# Mutating a nanobody against FKBP1B

The target is FKBP1B, a peptidyl-prolyl cis-trans isomerase of the FK506-binding protein family.

Target sequence: MGVEIETISPGDGRTFPKKGQICVVHYTGMLQNGKKFDSSRDRNKPFKFRIGKQEVIKGFEEGTAQMSLGQRAKLTCTPDVAYGATGHPGVIPPNATLIFDVELLSLE

Starting nanobody: QLQLVESGGGLVQAGGSMRLSCAASGTISGKVMGWHRQAPGKQRELVAKILTGSTYYDDSVKGRFTISRDNTKNTVYLQMNSLKVEDTAVYYCAAVILLRPFLGYWGQGTQVTVSS

A model of the two together, with the target as the first chain:
């Protein structure tokens, strides 16, 4: 598994995302050196995605799928589950490990 | 489905300036917005992109081009100064959600021709 999860605040421990549900999250994405590259919190607008449909980078999806409702967690995504050797020029370097602070706010 | 429409292209003399606009049919907040260009017979190349307040420029345009965005108007701009004949290309606006790297949106392009 290319994503490591560390709980910041526990969720309910019983309600987990199921394939096809919409996850509503807040997230902050950082490079391994702590530099923020993206944040839904800075926009004051939760991010929504449908889980199990490969809509988002693999590590973000796999990590969020292991979170229970209300949980806030640190996801550490190795390049193979993020942007790989290519990265995203100007934003994500090649072969970057990414850290996401994710809070699962609701499921729809 | 987000639609992007470029405008502002045309003919300009070398050394001149031109401003391109890209109007989006929906919100651009939270998206990586960018400009690419394709000169005749060449591959499409990234010119500039912007996410929130962070910007990136290809070395060939640094100091001459400025990308900016107005989230309230869902519009992205490319200010092009000190234009050179080699800047001649079709310029395309692009949008992608960083976390959704496999889905991108592209405009139809606007022609920029720099004459000597």
């Amino acid at each position: 598994m290319g994503v490591e999860i560390e709980t910041i605040s526990p969720g309910d421990g019983r309600t987990f995302p199921k394939k096809g549900q919409i996850c509503v999250v807040h997230y902050t994405g950082m490079l391994q050196n702590g530099k923020k590259f993206d944040s839904s919190r800075d926009r004051n607008k939760p991010f929504k995605f449908r889980i199990g449909k490969q809509e988002v980078i693999k590590g973000f999806e796999e990590g969020t799928a292991q979170m229970s409702l209300g949980q806030r967690a640190k996801l550490t995504c190795t390049p193979d589950v993020a942007y790989g050797a290519t990265g995203h020029p100007g934003v994500i370097p090649p072969n970057a490990t990414l850290i996401f602070d994710v809070e699962l706010l609701s499921l729809e | 489905q987000l639609q992007l429409v470029e405008s502002g292209g045309g003919l300009v003399q070398a050394g001149g300036s031109m401003r391109l606009s890209c109007a989006a049919s929906g919100t651009i907040s939270g998206k990586v917005m960018g400009w690419h260009r394709q000169a005749p017979g060449k591959q499409r190349e990234l010119v500039a992109k912007i996410l929130t307040g962070s910007t990136y420029y290809d070395d060939s345009v640094k100091g001459r081009f400025t990308i900016s965005r107005d989230n309230t108007k869902n519009t992205v701009y490319l200010q092009m100064n000190s234009l050179k004949v080699e800047d001649t290309a079709v310029y395309y606006c692009a949008a992608v959600i960083l976390l959704r790297p496999f889905l991108g949106y592209w405009g139809q392009g606007t022609q920029v021709t720099v004459s000597s």

The site is a hydrophobic pocket formed by target Tyr27, Phe47, Val56, Ile57, Phe60 and Phe100. Beside it lie Phe37, Tyr83 and the loop from His88 to Ile92, with charged residues around the rim. Numbering is sequential along each chain and follows no antibody scheme.

Every structure and outcome here is a computer prediction, with binding judged by a model's score for the interface and never measured. Each trial mutates the running best, initially the starting nanobody, and is compared with it.

## Trial 1: T52D

Binder Thr52, in CDR2, has no steady target contact. What does a negative charge do here?

Result: The modelled interface improves, and T52D is carried forward. Asp52 sits near the like charge of target Asp38, so the contacts do not explain the gain.

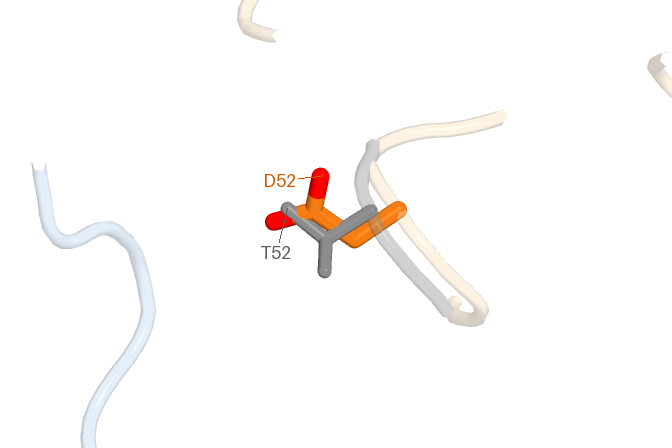
T52D in close-up, with the old side chain gray and the new orange; target residues, blue in these views, are too distant to appear here. Throughout, dashed lines are the polar contacts of just the one model drawn; the text goes by what most predictions agree on, which may be fewer bonds.

## Trial 2: L98F

In CDR3, binder Leu98 nestles against target Phe37, Tyr83, His88, Val91 and Ile92, its backbone hydrogen-bonded to Tyr83. How does phenylalanine compare?

Result: Predicted binding is far weaker, so Leu98 stays. The model cannot place the variant confidently; perhaps a rigid ring suits this patch less than a branched chain.

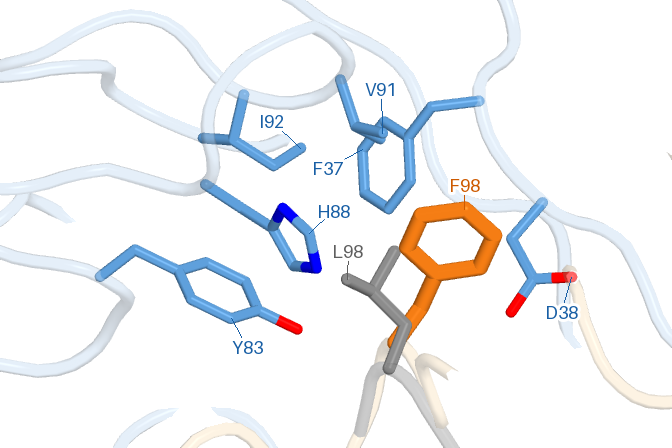
L98F among target Phe37, Tyr83, His88 and Val91.

## Trial 3: S29D

Binder Ser29, in CDR1, only grazes target Arg43. What happens with aspartate?

Result: The variant is more likely to bind, by the model, and becomes the running best. Asp29 rests against Arg43, plausibly drawn by its opposite charge.

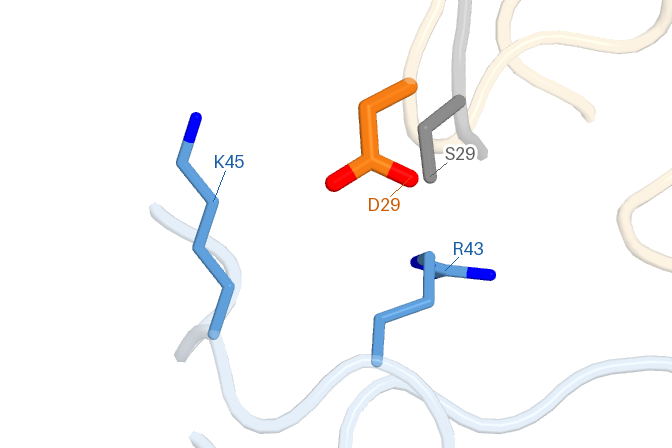
S29D with target Arg43 and Lys45.

## Trial 4: D52E

Binder Asp52, still near target Asp38, now forms a salt bridge with Arg43. Does a longer acid matter?

Result: Predicted binding is about the same, and Asp52 remains. Glutamate keeps both relationships while binder Leu51 picks up target Val91, suggesting that either length serves.

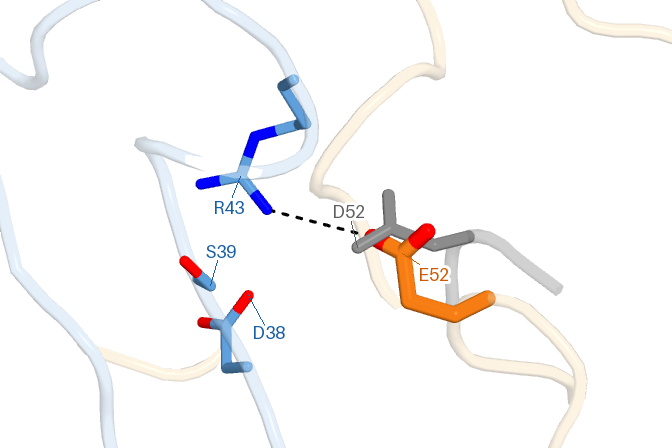
D52E with target Asp38, Ser39 and Arg43.

## Trial 5: L99E

Binder Leu99, in CDR3, sits among target Tyr27, Phe47, Ile57, Phe60 and Phe100, sharing a backbone hydrogen bond with Ile57. What follows from glutamate?

Result: The modelled interface deteriorates sharply, and leucine is retained. No reliable pose emerges, probably because burying a charge in a hydrophobic pocket is costly.

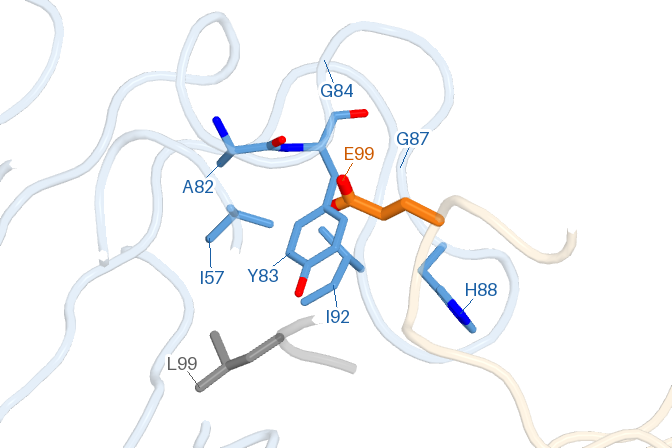
L99E laid onto the earlier pose, near target Ile57, Tyr83 and His88.

## Trial 6: Y56Q

Binder Tyr56, in CDR2, lies against target Gly90. How does glutamine fare?

Result: It is far inferior by the score, so Tyr56 stays. The binder's placement becomes uncertain. Glycine leaves its backbone exposed, and a flat ring may cover it better than a flexible amide.

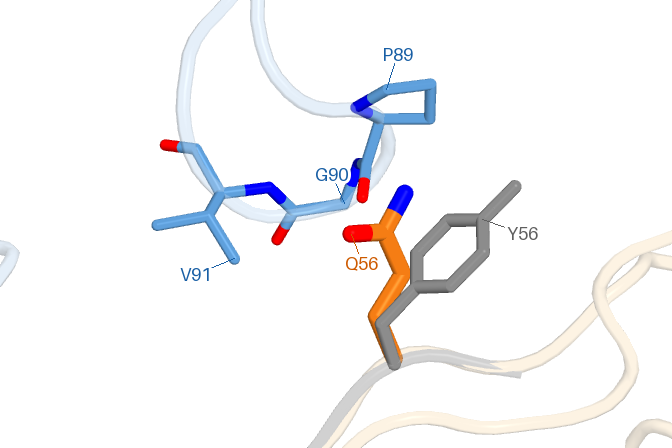
Y56Q laid onto the earlier pose, beside target Pro89, Gly90 and Val91.

## Trial 7: K31Y

Binder Lys31, in CDR1, makes no lasting contact with the target. What if it becomes tyrosine?

Result: Predicted binding is stronger, and K31Y joins the running best. Tyr31 finds no steady partner either, leaving the gain unexplained by contacts.

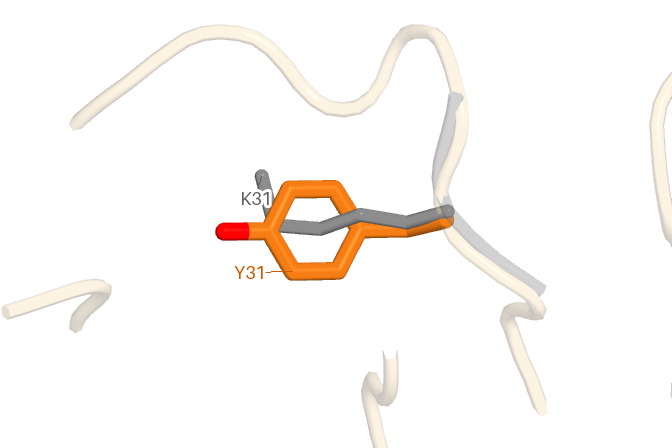
K31Y, with no target residue close enough to draw.

## Trial 8: L98K

Binder Leu98 now touches target Asp38 as well as Phe37, Tyr83, His88 and Val91. What does lysine do there?

Result: By the model, the variant is far less likely to bind, and it is dropped. Its pose is unresolved. The nearby acid presumably cannot offset placing a charge in a largely nonpolar patch.

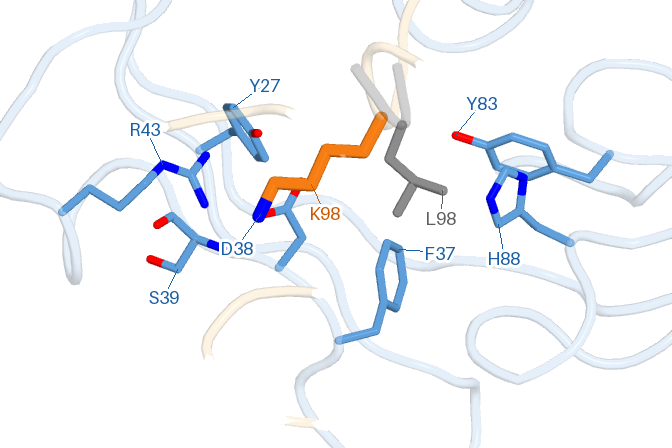
L98K laid onto the earlier pose, near target Phe37, Asp38 and Tyr83.

## Trial 9: G104K

Binder Gly104, in CDR3, has no regular target partner. Does lysine change anything?

Result: The variant is superior by the score, so G104K is kept. Lys104 makes no steady contact, and binder Arg100 loses its packing against target Glu55 while keeping their salt bridge. Neither observation explains the gain.

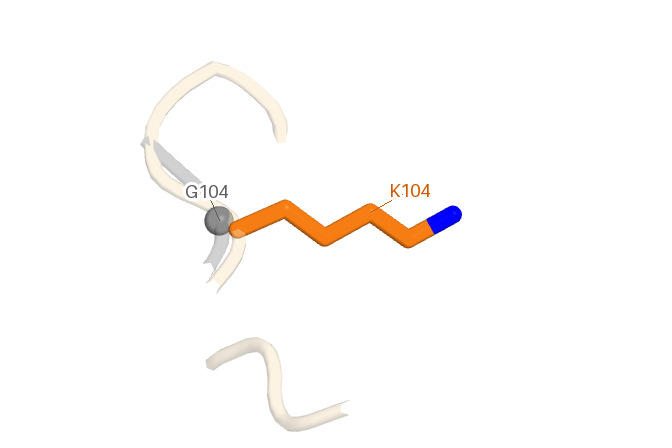
G104K, with no target residue within drawing range.

## Trial 10: L51F

Binder Leu51, in CDR2, leans on target Asp38. What comes of an aromatic ring?

Result: The modelled interface holds about level, and Leu51 stays. Phe51 touches both Asp38 and Val91, but binder Asp52 loses its salt bridge to target Arg43, so the effects may cancel.

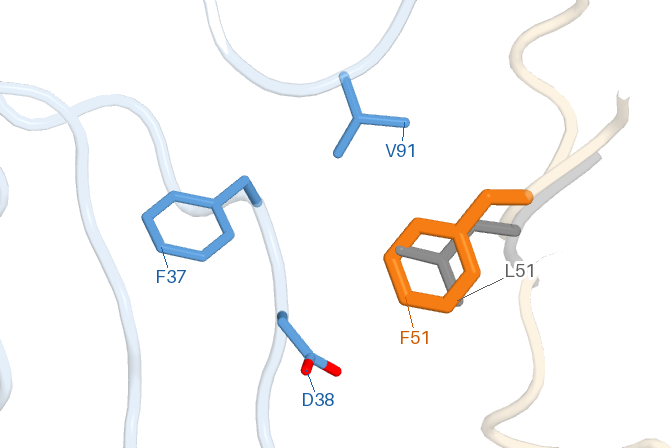
L51F with target Phe37, Asp38 and Val91.

## Trial 11: L99E

Binder Leu99 still occupies the pocket around target Phe60. How does glutamate fare with K31Y/G104K in place?

Result: Predicted binding is again much weaker, and the mutation is discarded. The model settles on no pose, consistent with a pocket that disfavors this charge in either background.

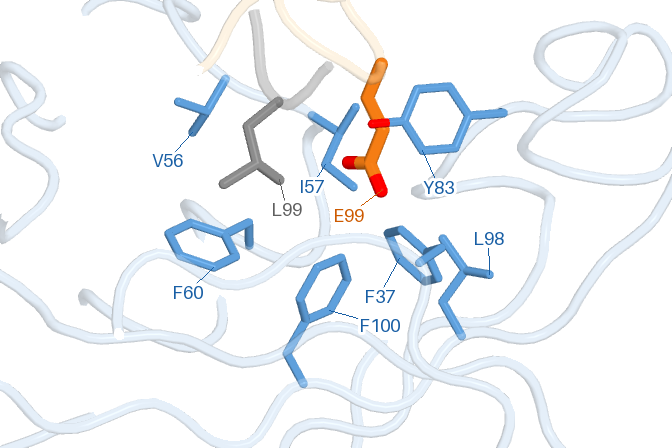
L99E laid onto the earlier pose, among target Val56, Ile57, Phe60 and Phe100.

## Trial 12: V32A

Binder Val32, in CDR1, touches target His88. What does trimming it to alanine do?

Result: The variant is about as likely to bind, by the model, and Val32 remains. Ala32 loses His88 and binder Leu98 stops packing against target Tyr83, while binder Leu46 gains target Pro89. The valine's contact seems dispensable.

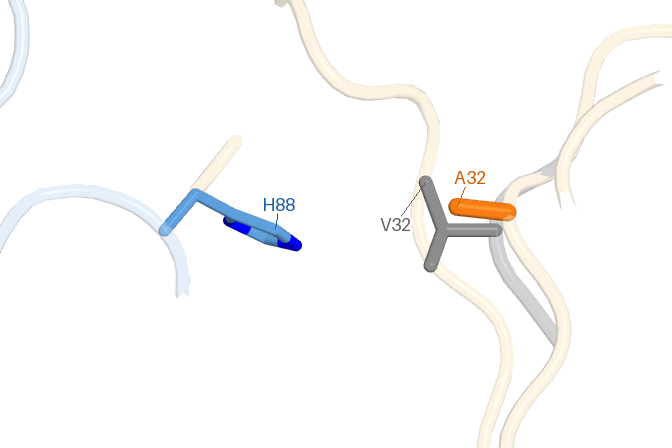
V32A beside target His88.

## Trial 13: R100W

Binder Arg100, in CDR3, lies on target Phe47, hydrogen-bonds to the Lys48 backbone and forms a salt bridge with Glu55. How does tryptophan compare?

Result: The modelled interface deteriorates greatly, so Arg100 stays. Trp100 packs against Glu55 and hydrogen-bonds to its backbone, and binder Leu99 gains target Val56. These apparently cannot replace arginine's charge pairing and its other two contacts.

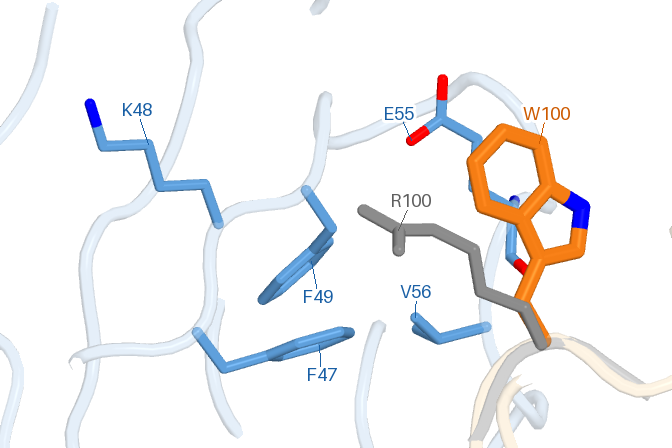
R100W with target Phe47, Lys48 and Glu55.

## Trial 14: G30F

Binder Gly30, in CDR1, just brushes target Arg43. What happens with phenylalanine?

Result: Predicted binding hardly changes, and Gly30 is retained. Phe30 reaches target Ser40, Arg43, Lys45, Pro46 and Phe47. Binder Asp29 adds a backbone hydrogen bond to Arg43 and a salt bridge to Lys45, while binder Val32 loses target His88. Why the broader contact brings no gain is unclear.

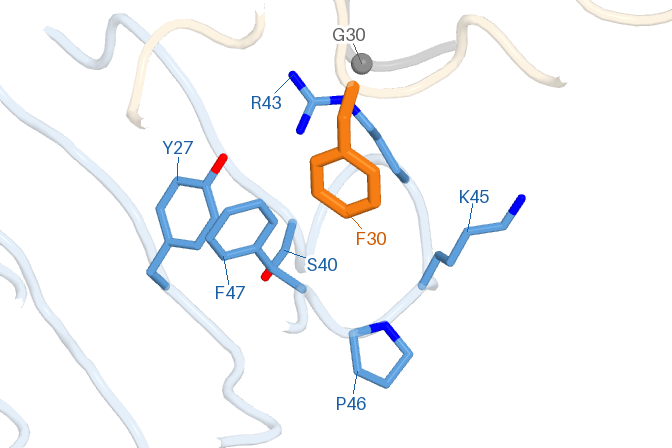
G30F with target Ser40, Arg43, Lys45, Pro46 and Phe47.

## Trial 15: L98F

Binder Leu98 contacts target Phe37, Tyr83, His88, Val91 and Ile92. What does phenylalanine do now that S29D/K31Y/G104K is present?

Result: It is far inferior by the score, and leucine stays. This time Phe98 keeps the same partners and backbone hydrogen bond, and binder Leu99 gains target Val56. The contacts do not explain the loss, though strain from the larger ring is possible.

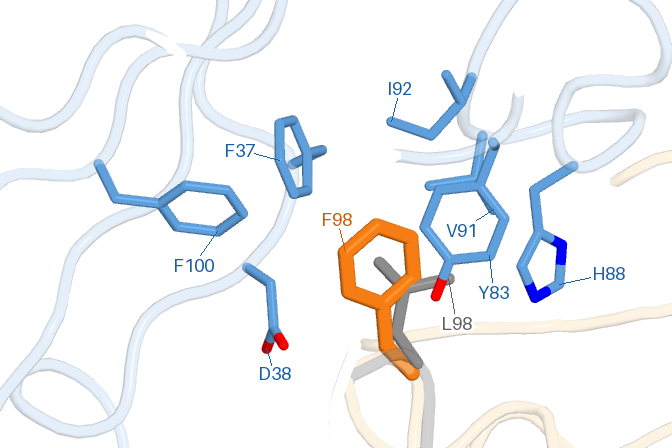
L98F among target Phe37, Tyr83, His88, Val91 and Ile92.

## Trial 16: Y56I

Binder Tyr56 still covers target Gly90. What about isoleucine, which is branched and nonpolar?

Result: Predicted binding is much weaker, so tyrosine remains. The model finds no dependable placement. With polar and aliphatic replacements both disfavored, tyrosine's flat ring may be what matters.

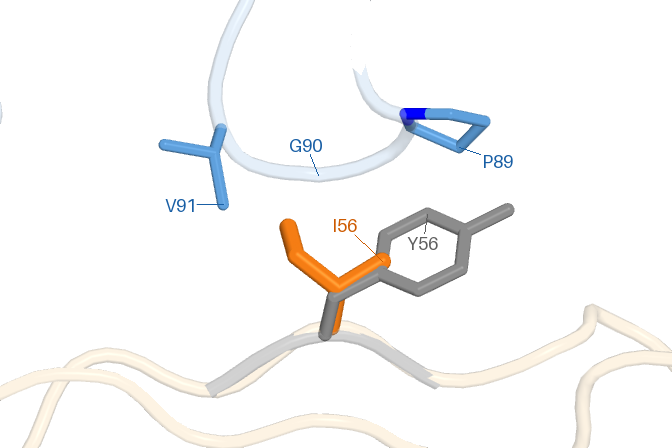
Y56I laid onto the earlier pose, beside target Pro89, Gly90 and Val91.

## Trial 17: L99W

Binder Leu99 is surrounded by target Tyr27, Phe47, Ile57, Phe60 and Phe100. How does this pocket respond to tryptophan?

Result: The model makes the variant far less likely to bind, and Leu99 stays. No convincing pose appears. The indole is probably too bulky, suggesting that the pocket selects for size as well as hydrophobicity.

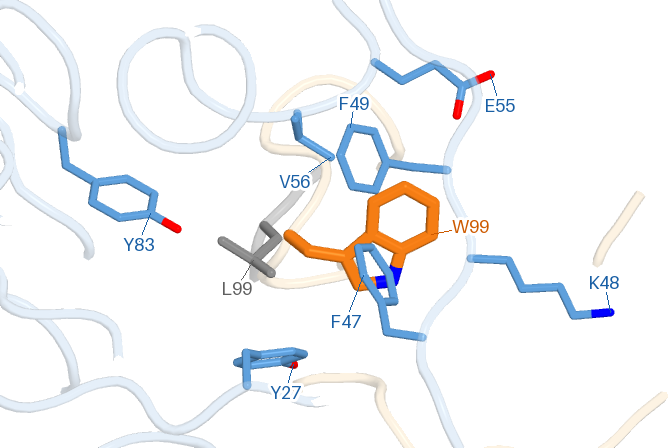
L99W laid onto the earlier pose, near target Tyr27, Phe47, Val56 and Tyr83.

## T52D/S29D/K31Y/G104K

The overall best design carries these four mutations, and its predicted binding is far stronger than that of the start, with a confidently modelled interface.

Final sequence: QLQLVESGGGLVQAGGSMRLSCAASGTIDGYVMGWHRQAPGKQRELVAKILDGSTYYDDSVKGRFTISRDNTKNTVYLQMNSLKVEDTAVYYCAAVILLRPFLKYWGQGTQVTVSS

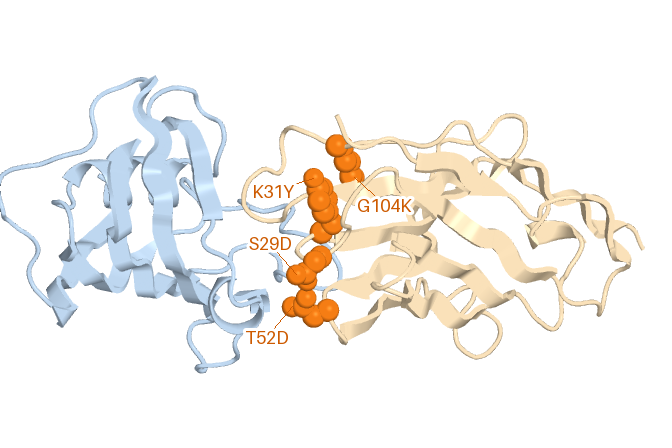
The whole final complex, with the target pale blue, the binder pale orange and the side chains of T52D/S29D/K31Y/G104K as orange spheres.

## What FKBP1B wants from a binder

The predictions favor an interface carried by binder Leu99 in the hydrophobic pocket, Leu98 on the patch around target Tyr83, Arg100 paired with target Glu55, and Tyr56 over target Gly90. Binder Lys49 and Pro101 also make contacts, but their importance is untested.

At the rim, the predictions favor acids at binder positions 29 and 52, near target Arg43, with either aspartate or glutamate serving at 52. They also favor binder Tyr31 and Lys104, for reasons the contacts do not reveal. Phenylalanine at binder position 30 or 51, or alanine at 32, makes little computed difference.

The changes to avoid in the binder, by the model, are lysine or phenylalanine at 98, glutamate or tryptophan at 99, tryptophan at 100, and glutamine or isoleucine at 56.